Researcher: The target is EthD, an Actinomycetes protein associated with ethyl tert-butyl ether degradation, and the binder is a nanobody.

Target sequence: MIATDTTGSTDRTDRTDRTDPSDPAAAPARFIVLWERPTDPEAFERHYRDVHIPLAGKIPGLRSYAICDNPLPVRGEPYFRVAELRWDTMDDLRVGIASPEGDATAKDVEELQRYAECRSFVLGPFEELLEGLRG

Starting nanobody: QVQLQESGGGLVQAGGSLRLSCAASGSLSDAFGVGWYRQAPGKEREFVAAIFGGGSTYYADSVKGRFTISRDNAKNTVYLQMNSLKPEDTAVYYCAVLELYPRITWYWGQGTQVTVSS

Folding the sequences together gives this model.
């Protein structure tokens, strides 16, 4: 059995053009969470920062873990917080979610859901459209 | 829902080997992840190994180097090759699929008993 080539984990996929001819399976994968306004923002924030963030930070393979507070609404339902977790590939994301650390993080979402509803989804590669429009 | 059926369990001496199989009623290649959990008497079900759509694998520390997960998409079957078995590996082994929607959840089969005697 040929060993899989695991090139070093670098930020190059974040710094390179989305049209990079790299294997599509190597394109970054993202887990996005949209938090609605919590019923008790102080309690939500204490748990989020004291428990949830440290827990999620242990998920294997993470390249980035970031939040944006109080995104400005333009259309549709307003949100309190957007979280983005990013891996180098979809399979790296799958490993992270399937790990004991990923399972623990997902279960802790249920604790946070006592305060706020959330929506979440996984993103694979983006199709770059601007280049085709110029052509 | 995918229906999962494990097989290949049994009684084996310490140091021996077993190969577990998991047959699915639906396509395993469409699952977000496929893997194995185990549960020893009086203990919580614990993660053992998983294999994903891109071919990546992930193992619990306690089984790394001894167990190998693989998939045969043509047979819609996942395997767990268990080598260098120890009495601590004694458990019911469950095949599982990972689903994302409507929430991140593992679904388990009925299980197959593995007993490792000293």

Where is the site?

Modeller: Mainly on the target's helical stretches from Asp91 to Glu110, with Phe31 on a strand. Numbering runs sequentially along each chain, without an antibody scheme. Every structure and binding effect here comes from prediction rather than laboratory measurement. Each variant is compared with the reference, the best design so far.

Researcher: What would you anticipate from G55N+S56G in CDR2?

Modeller: Essentially no change in predicted binding. Both positions give up hydrogen bonds to the target's Asp91, but the binder repositions and its Tyr58 meets that residue, perhaps compensating. The starting design remains the reference.

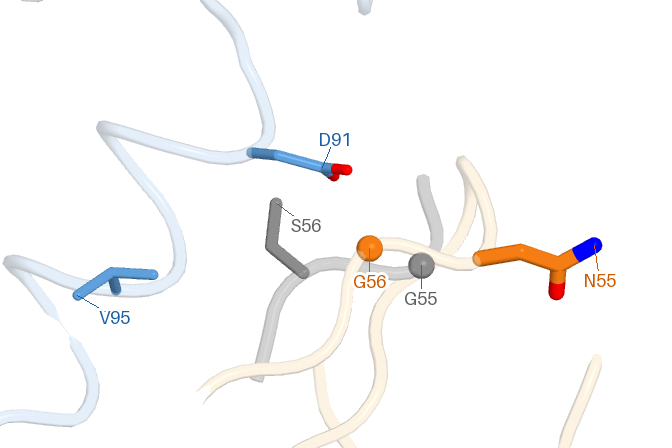
G55N+S56G near the target's Asp91 and Val95, with old side chains gray, new ones orange and target residues blue. Here and below, any dashes link polar atoms that lie close in one sampled model; the text goes by what most predictions agree on, which may be fewer bonds.

Researcher: What's the verdict on A31V+S56I?

Modeller: Favourable: predicted binding improves, making this the reference. Position 31, in CDR1, has no lasting target contact before or after. Ile56 trades serine's hydrogen bonds to the target's Asp91 for nonpolar contact, and the binder resettles with its Phe47 against the target's Pro100. Neither mutation can take sole credit.

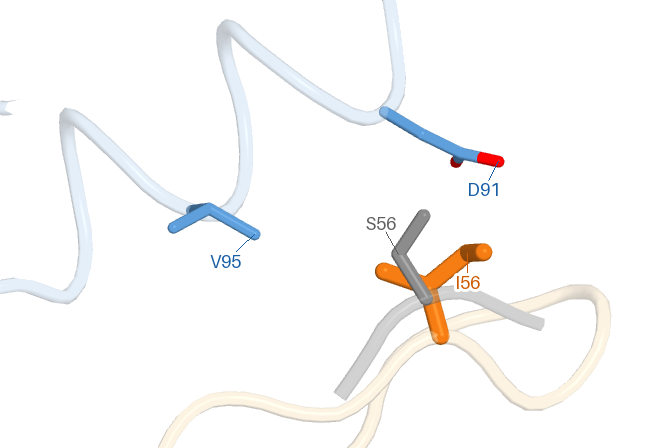
S56I beside the target's Asp91 and Val95.

Researcher: Does L98M+R103Y in CDR3 make this a weaker binder?

Modeller: Yes, much weaker in the prediction. Leu98 rests on the target's Ala98, and methionine also reaches Ile97 as the binder moves. Tyrosine at 103 cannot replace arginine's salt bridge to the target's Glu110 and makes no persistent contact. Losing that charge pair plausibly contributes.

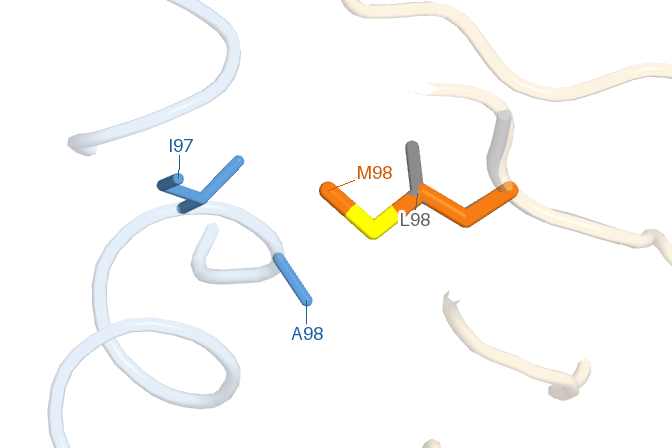
L98M near the target's Ile97 and Ala98, with the old binder overlaid on the new pose.

Researcher: Would I56P bind more weakly than the reference, or more strongly?

Modeller: More weakly, the prediction says. Proline still lies against the target's Asp91, and the binder's Phe32 even gains contacts with the target's Met90, Leu93 and Arg94. The contacts don't explain the decline, though proline's ring may constrain CDR2 awkwardly.

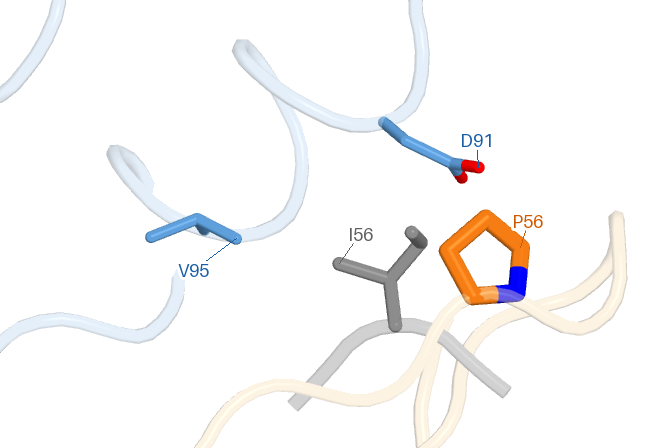
I56P beside the target's Asp91 and Val95.

Researcher: Would I56T+L98Y compromise the hold on the target?

Modeller: Yes, it is predicted to loosen. Thr56 restores hydrogen bonds to the target's Asp91, and Tyr98 bonds to the target's Ile97 backbone. But the binder shifts: although its Phe32 gains contacts, its Phe47 leaves the target's Pro100 and its Ile104 leaves Ile97 and Ala106. The new bonds may not repay that lost packing.

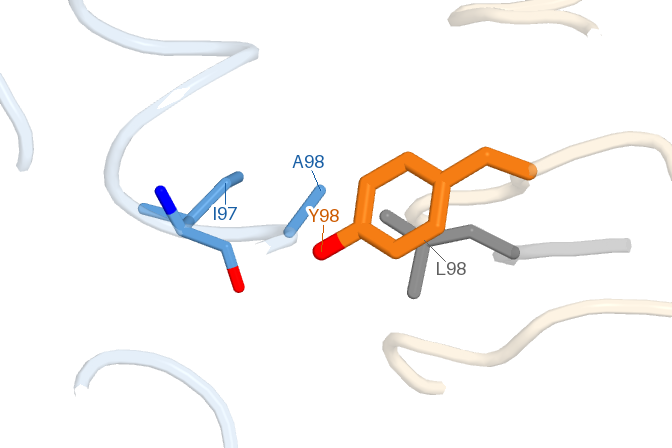
L98Y beside the target's Ile97 and Ala98.

Researcher: What do you expect from L98M alone?

Modeller: A decline in predicted binding. Methionine keeps the target's Ala98 and adds Ile97, which the binder's Ile104 no longer touches, so the longer side chain may displace its neighbour. The drop is smaller than with L98M+R103Y, suggesting that replacing Arg103 carries its own cost.

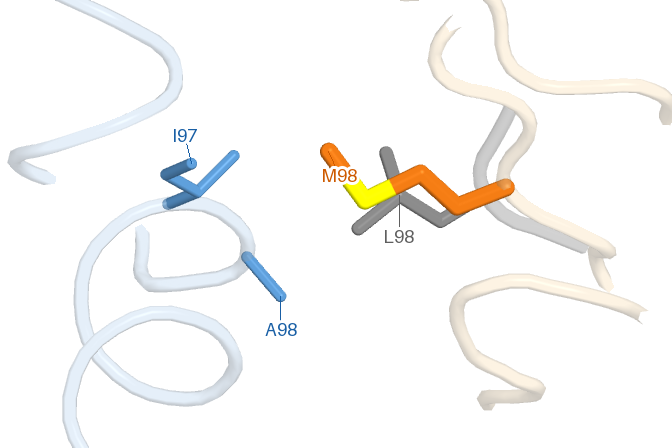
L98M beside the target's Ile97 and Ala98.

Researcher: And the verdict on Y58D in CDR2?

Modeller: Very unfavourable, with much weaker computed binding. Tyr58 spans the target's Val95 and Ser99, whereas aspartate reaches only Val95. A short, charged side chain is probably poor cover for that valine, particularly near the target's acidic Asp91 and Glu101.

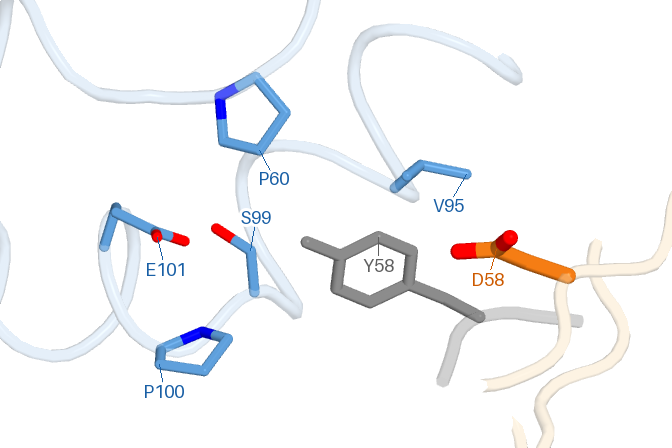
Y58D with the target's Pro60, Val95, Ser99, Pro100 and Glu101.

Researcher: Can you tell me whether I56S+W106R weakens binding?

Modeller: It does, as modelled. Ser56 hydrogen-bonds to the target's Asp91. In CDR3, Trp106 lies against the target's Ala98; arginine keeps that contact, bonds to the backbone from Ile97 to Ser99, and forms a salt bridge with Asp103. Those gains may not cover the cost of stripping water from charged groups, but the two mutations aren't separated here.

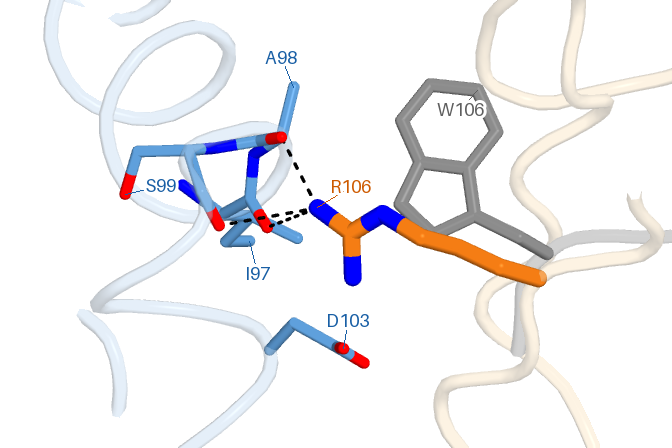
W106R with the target's Ile97, Ala98, Ser99 and Asp103.

Researcher: Is Y58F+L98V weaker or stronger than the reference?

Modeller: Far weaker by prediction, with no reliable placement on the target. Phe58 removes the hydroxyl from a ring that meets the target's Val95 and Ser99, and Val98 shortens the side chain facing Ala98. The new contacts can't be read, and either mutation could be responsible.

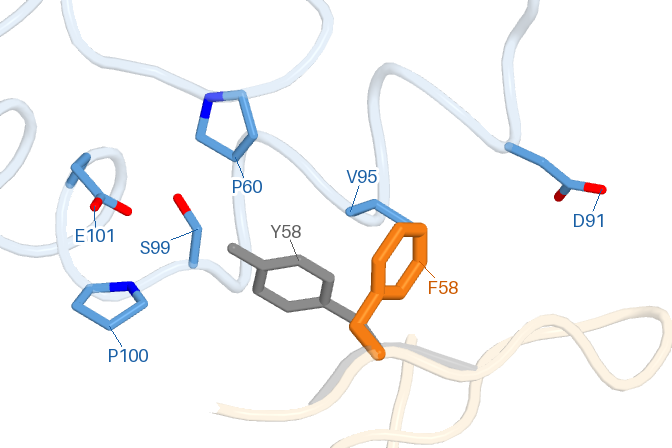
Y58F overlaid on the earlier design's pose, near the target's Asp91, Val95, Ser99 and Pro100.

Researcher: Is W106L likely to compromise the hold?

Modeller: Yes, severely in the prediction. Leucine loses tryptophan's contact with the target's Ala98 and only grazes Asp103. Being hydrophobic seems insufficient here; the position may need the reach and flat face of a ring.

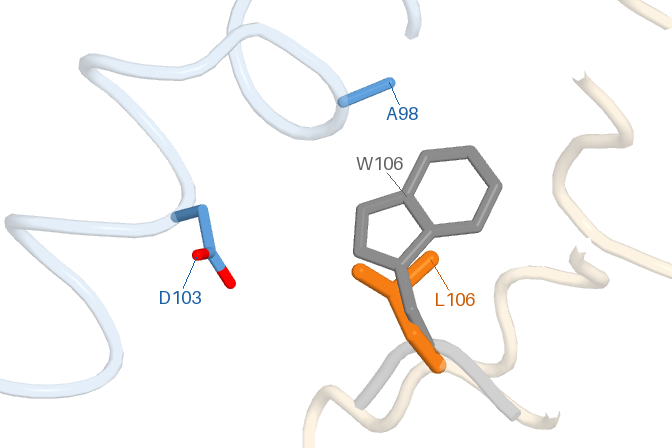
W106L near the target's Ala98 and Asp103.

Researcher: What outcome would you anticipate for F52R+Y58I?

Modeller: A steep predicted decline, and no dependable bound arrangement. In the reference, these CDR2 rings cover the target's Arg94, Val95, Ala98 and Ser99. Removing both, while introducing a positive charge near Arg94, plausibly undoes that fit, though their separate effects are unknown.

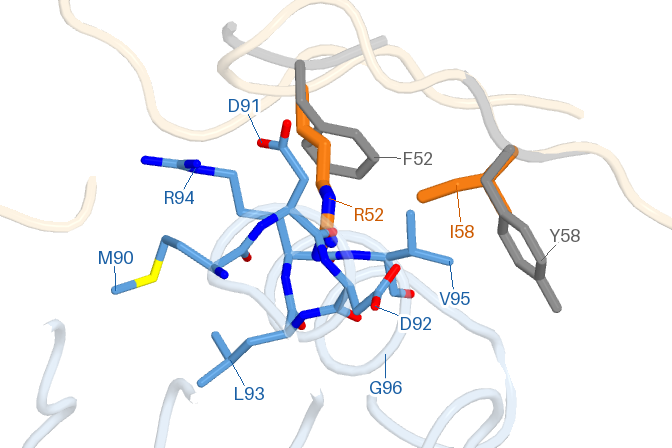
F52R+Y58I overlaid on the earlier design's pose, beside the target's Met90 through Gly96.

Researcher: What's your verdict on I56V+Y58R?

Modeller: Unfavourable: modelled binding weakens. Val56 still touches the target's Asp91, while Arg58 keeps Val95 but loses Ser99 and finds no salt bridge. The binder moves, and its Leu98 takes over the target's Ile97 from Ile104. Flexible arginine may substitute poorly for the ring, although Val56 could contribute.

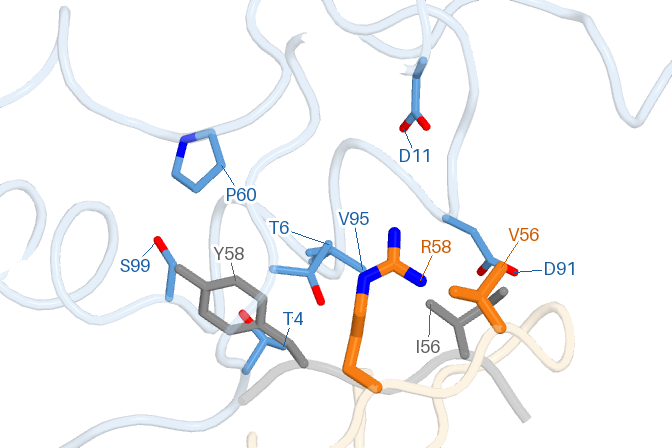
I56V+Y58R with target residues including Pro60, Asp91, Val95 and Ser99.

Researcher: Does L98K make the binder weaker?

Modeller: Yes, far weaker as computed. Beyond leucine's contact with the target's Ala98, lysine adds a hydrogen bond to the Ile97 backbone and a salt bridge to Asp103. Yet the binder's Ile104 again loses Ile97. Crowding and partial burial of a charge probably outweigh the new bonds.

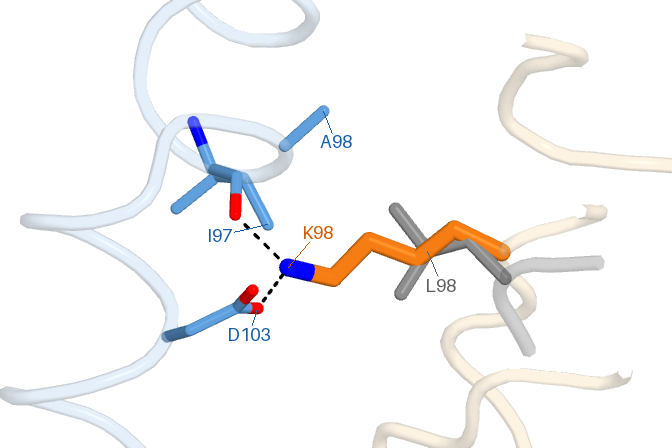
L98K with the target's Ile97, Ala98 and Asp103.

Researcher: Would Y58W bind more weakly or more strongly?

Modeller: More weakly, by prediction. Tryptophan keeps the target's Val95 but exchanges Ser99 for Pro60 as the binder reorients. An aromatic ring alone apparently isn't enough; tyrosine's size and hydroxyl may suit this spot better.

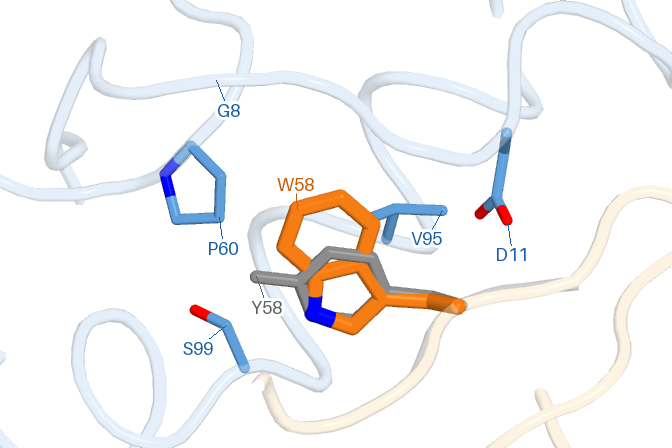
Y58W near the target's Pro60, Val95 and Ser99, with the old binder overlaid on the new pose.

Researcher: Would I56S+W106F compromise the hold?

Modeller: No, the predicted hold tightens, and this becomes the reference. Ser56 only brushes the target's Asp91, while Phe106 keeps Ala98 and adds Asp103. The binder resettles: its Phe47 leaves the target's Pro100, but its framework Tyr37 meets Pro100 and Ala98, hydrogen-bonding to the Ala98 backbone. The smaller ring may make room for this. With Ser56 present, phenylalanine fares better than arginine at 106, though the gain over the previous reference belongs to the pair.

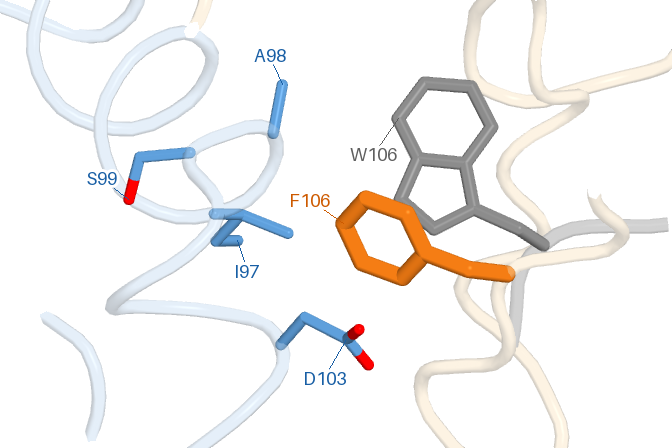
W106F with the target's Ile97, Ala98, Ser99 and Asp103.

Researcher: What would you anticipate from L98I?

Modeller: An improvement in predicted binding, so it joins the reference. Like leucine, isoleucine rests on the target's Ala98, and the unchanged contacts don't explain the gain. Branching nearer the backbone may give a snugger fit without crowding the binder's Ile104.

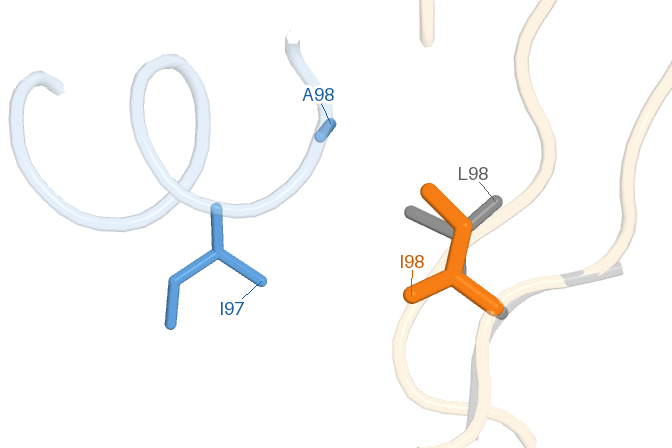
L98I beside the target's Ile97 and Ala98.

Researcher: What's the verdict on F106Y?

Modeller: Unfavourable, with weaker predicted binding, so Phe106 stays. The added hydroxyl bonds to the target's Ile97 backbone, and the ring keeps Asp103 but loses Ala98. Satisfying the hydroxyl may draw the ring away from a more useful nonpolar contact.

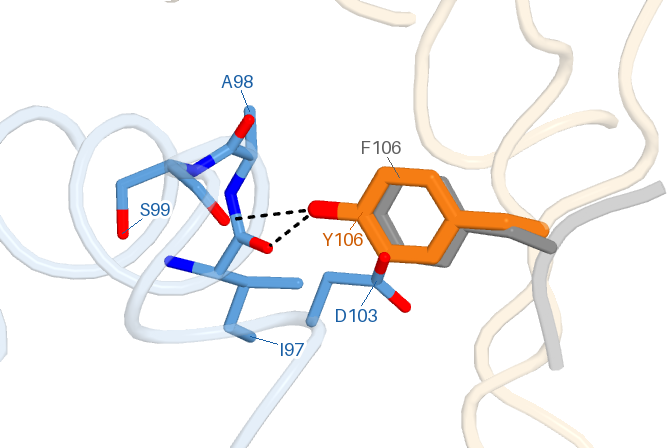
F106Y with the target's Ile97, Ala98, Ser99 and Asp103.

Researcher: Which design is best overall?

Modeller: The one carrying A31V+L98I+W106F, with position 56 back at its original serine. It is predicted to bind far better than the start, and its interface is modelled with confidence.

Final nanobody: QVQLQESGGGLVQAGGSLRLSCAASGSLSDVFGVGWYRQAPGKEREFVAAIFGGGSTYYADSVKGRFTISRDNAKNTVYLQMNSLKPEDTAVYYCAVIELYPRITFYWGQGTQVTVSS

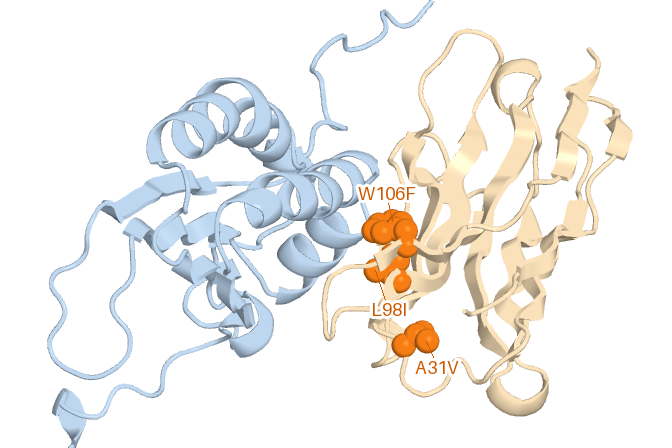
The final complex, with the target pale blue, the binder pale orange and side chains that differ from the start as orange spheres.

Researcher: So what does this target want from a binder?

Modeller: The predictions favour close, largely nonpolar cover of the target's Arg94, Val95, Ile97 and Ala98. The binder's Phe32 and Phe52 supply rings there, and its Ile104 bridges the target's Phe31, Ile97 and Ala106. Position 98 does best with a compact, branched isoleucine, and 106 with a plain phenyl ring, both against the target's Ala98.

A few polar contacts complete the modelled interface: the binder's Tyr37 bonds to the Ala98 backbone, its Arg103 pairs with Glu110, and its Tyr58 covers Val95 while bonding to Asp91. Position 56 accommodates serine or isoleucine, depending on context, and the contribution of Val31 is unresolved.

The predictions argue against replacing Tyr58 or Arg103, and against proline at 56, long or charged side chains at 98, and leucine, arginine or tyrosine at 106. Added hydrogen bonds and salt bridges repeatedly accompany weaker predicted binding here, so preserving the packing around the target's Ile97 and Ala98 appears to matter more.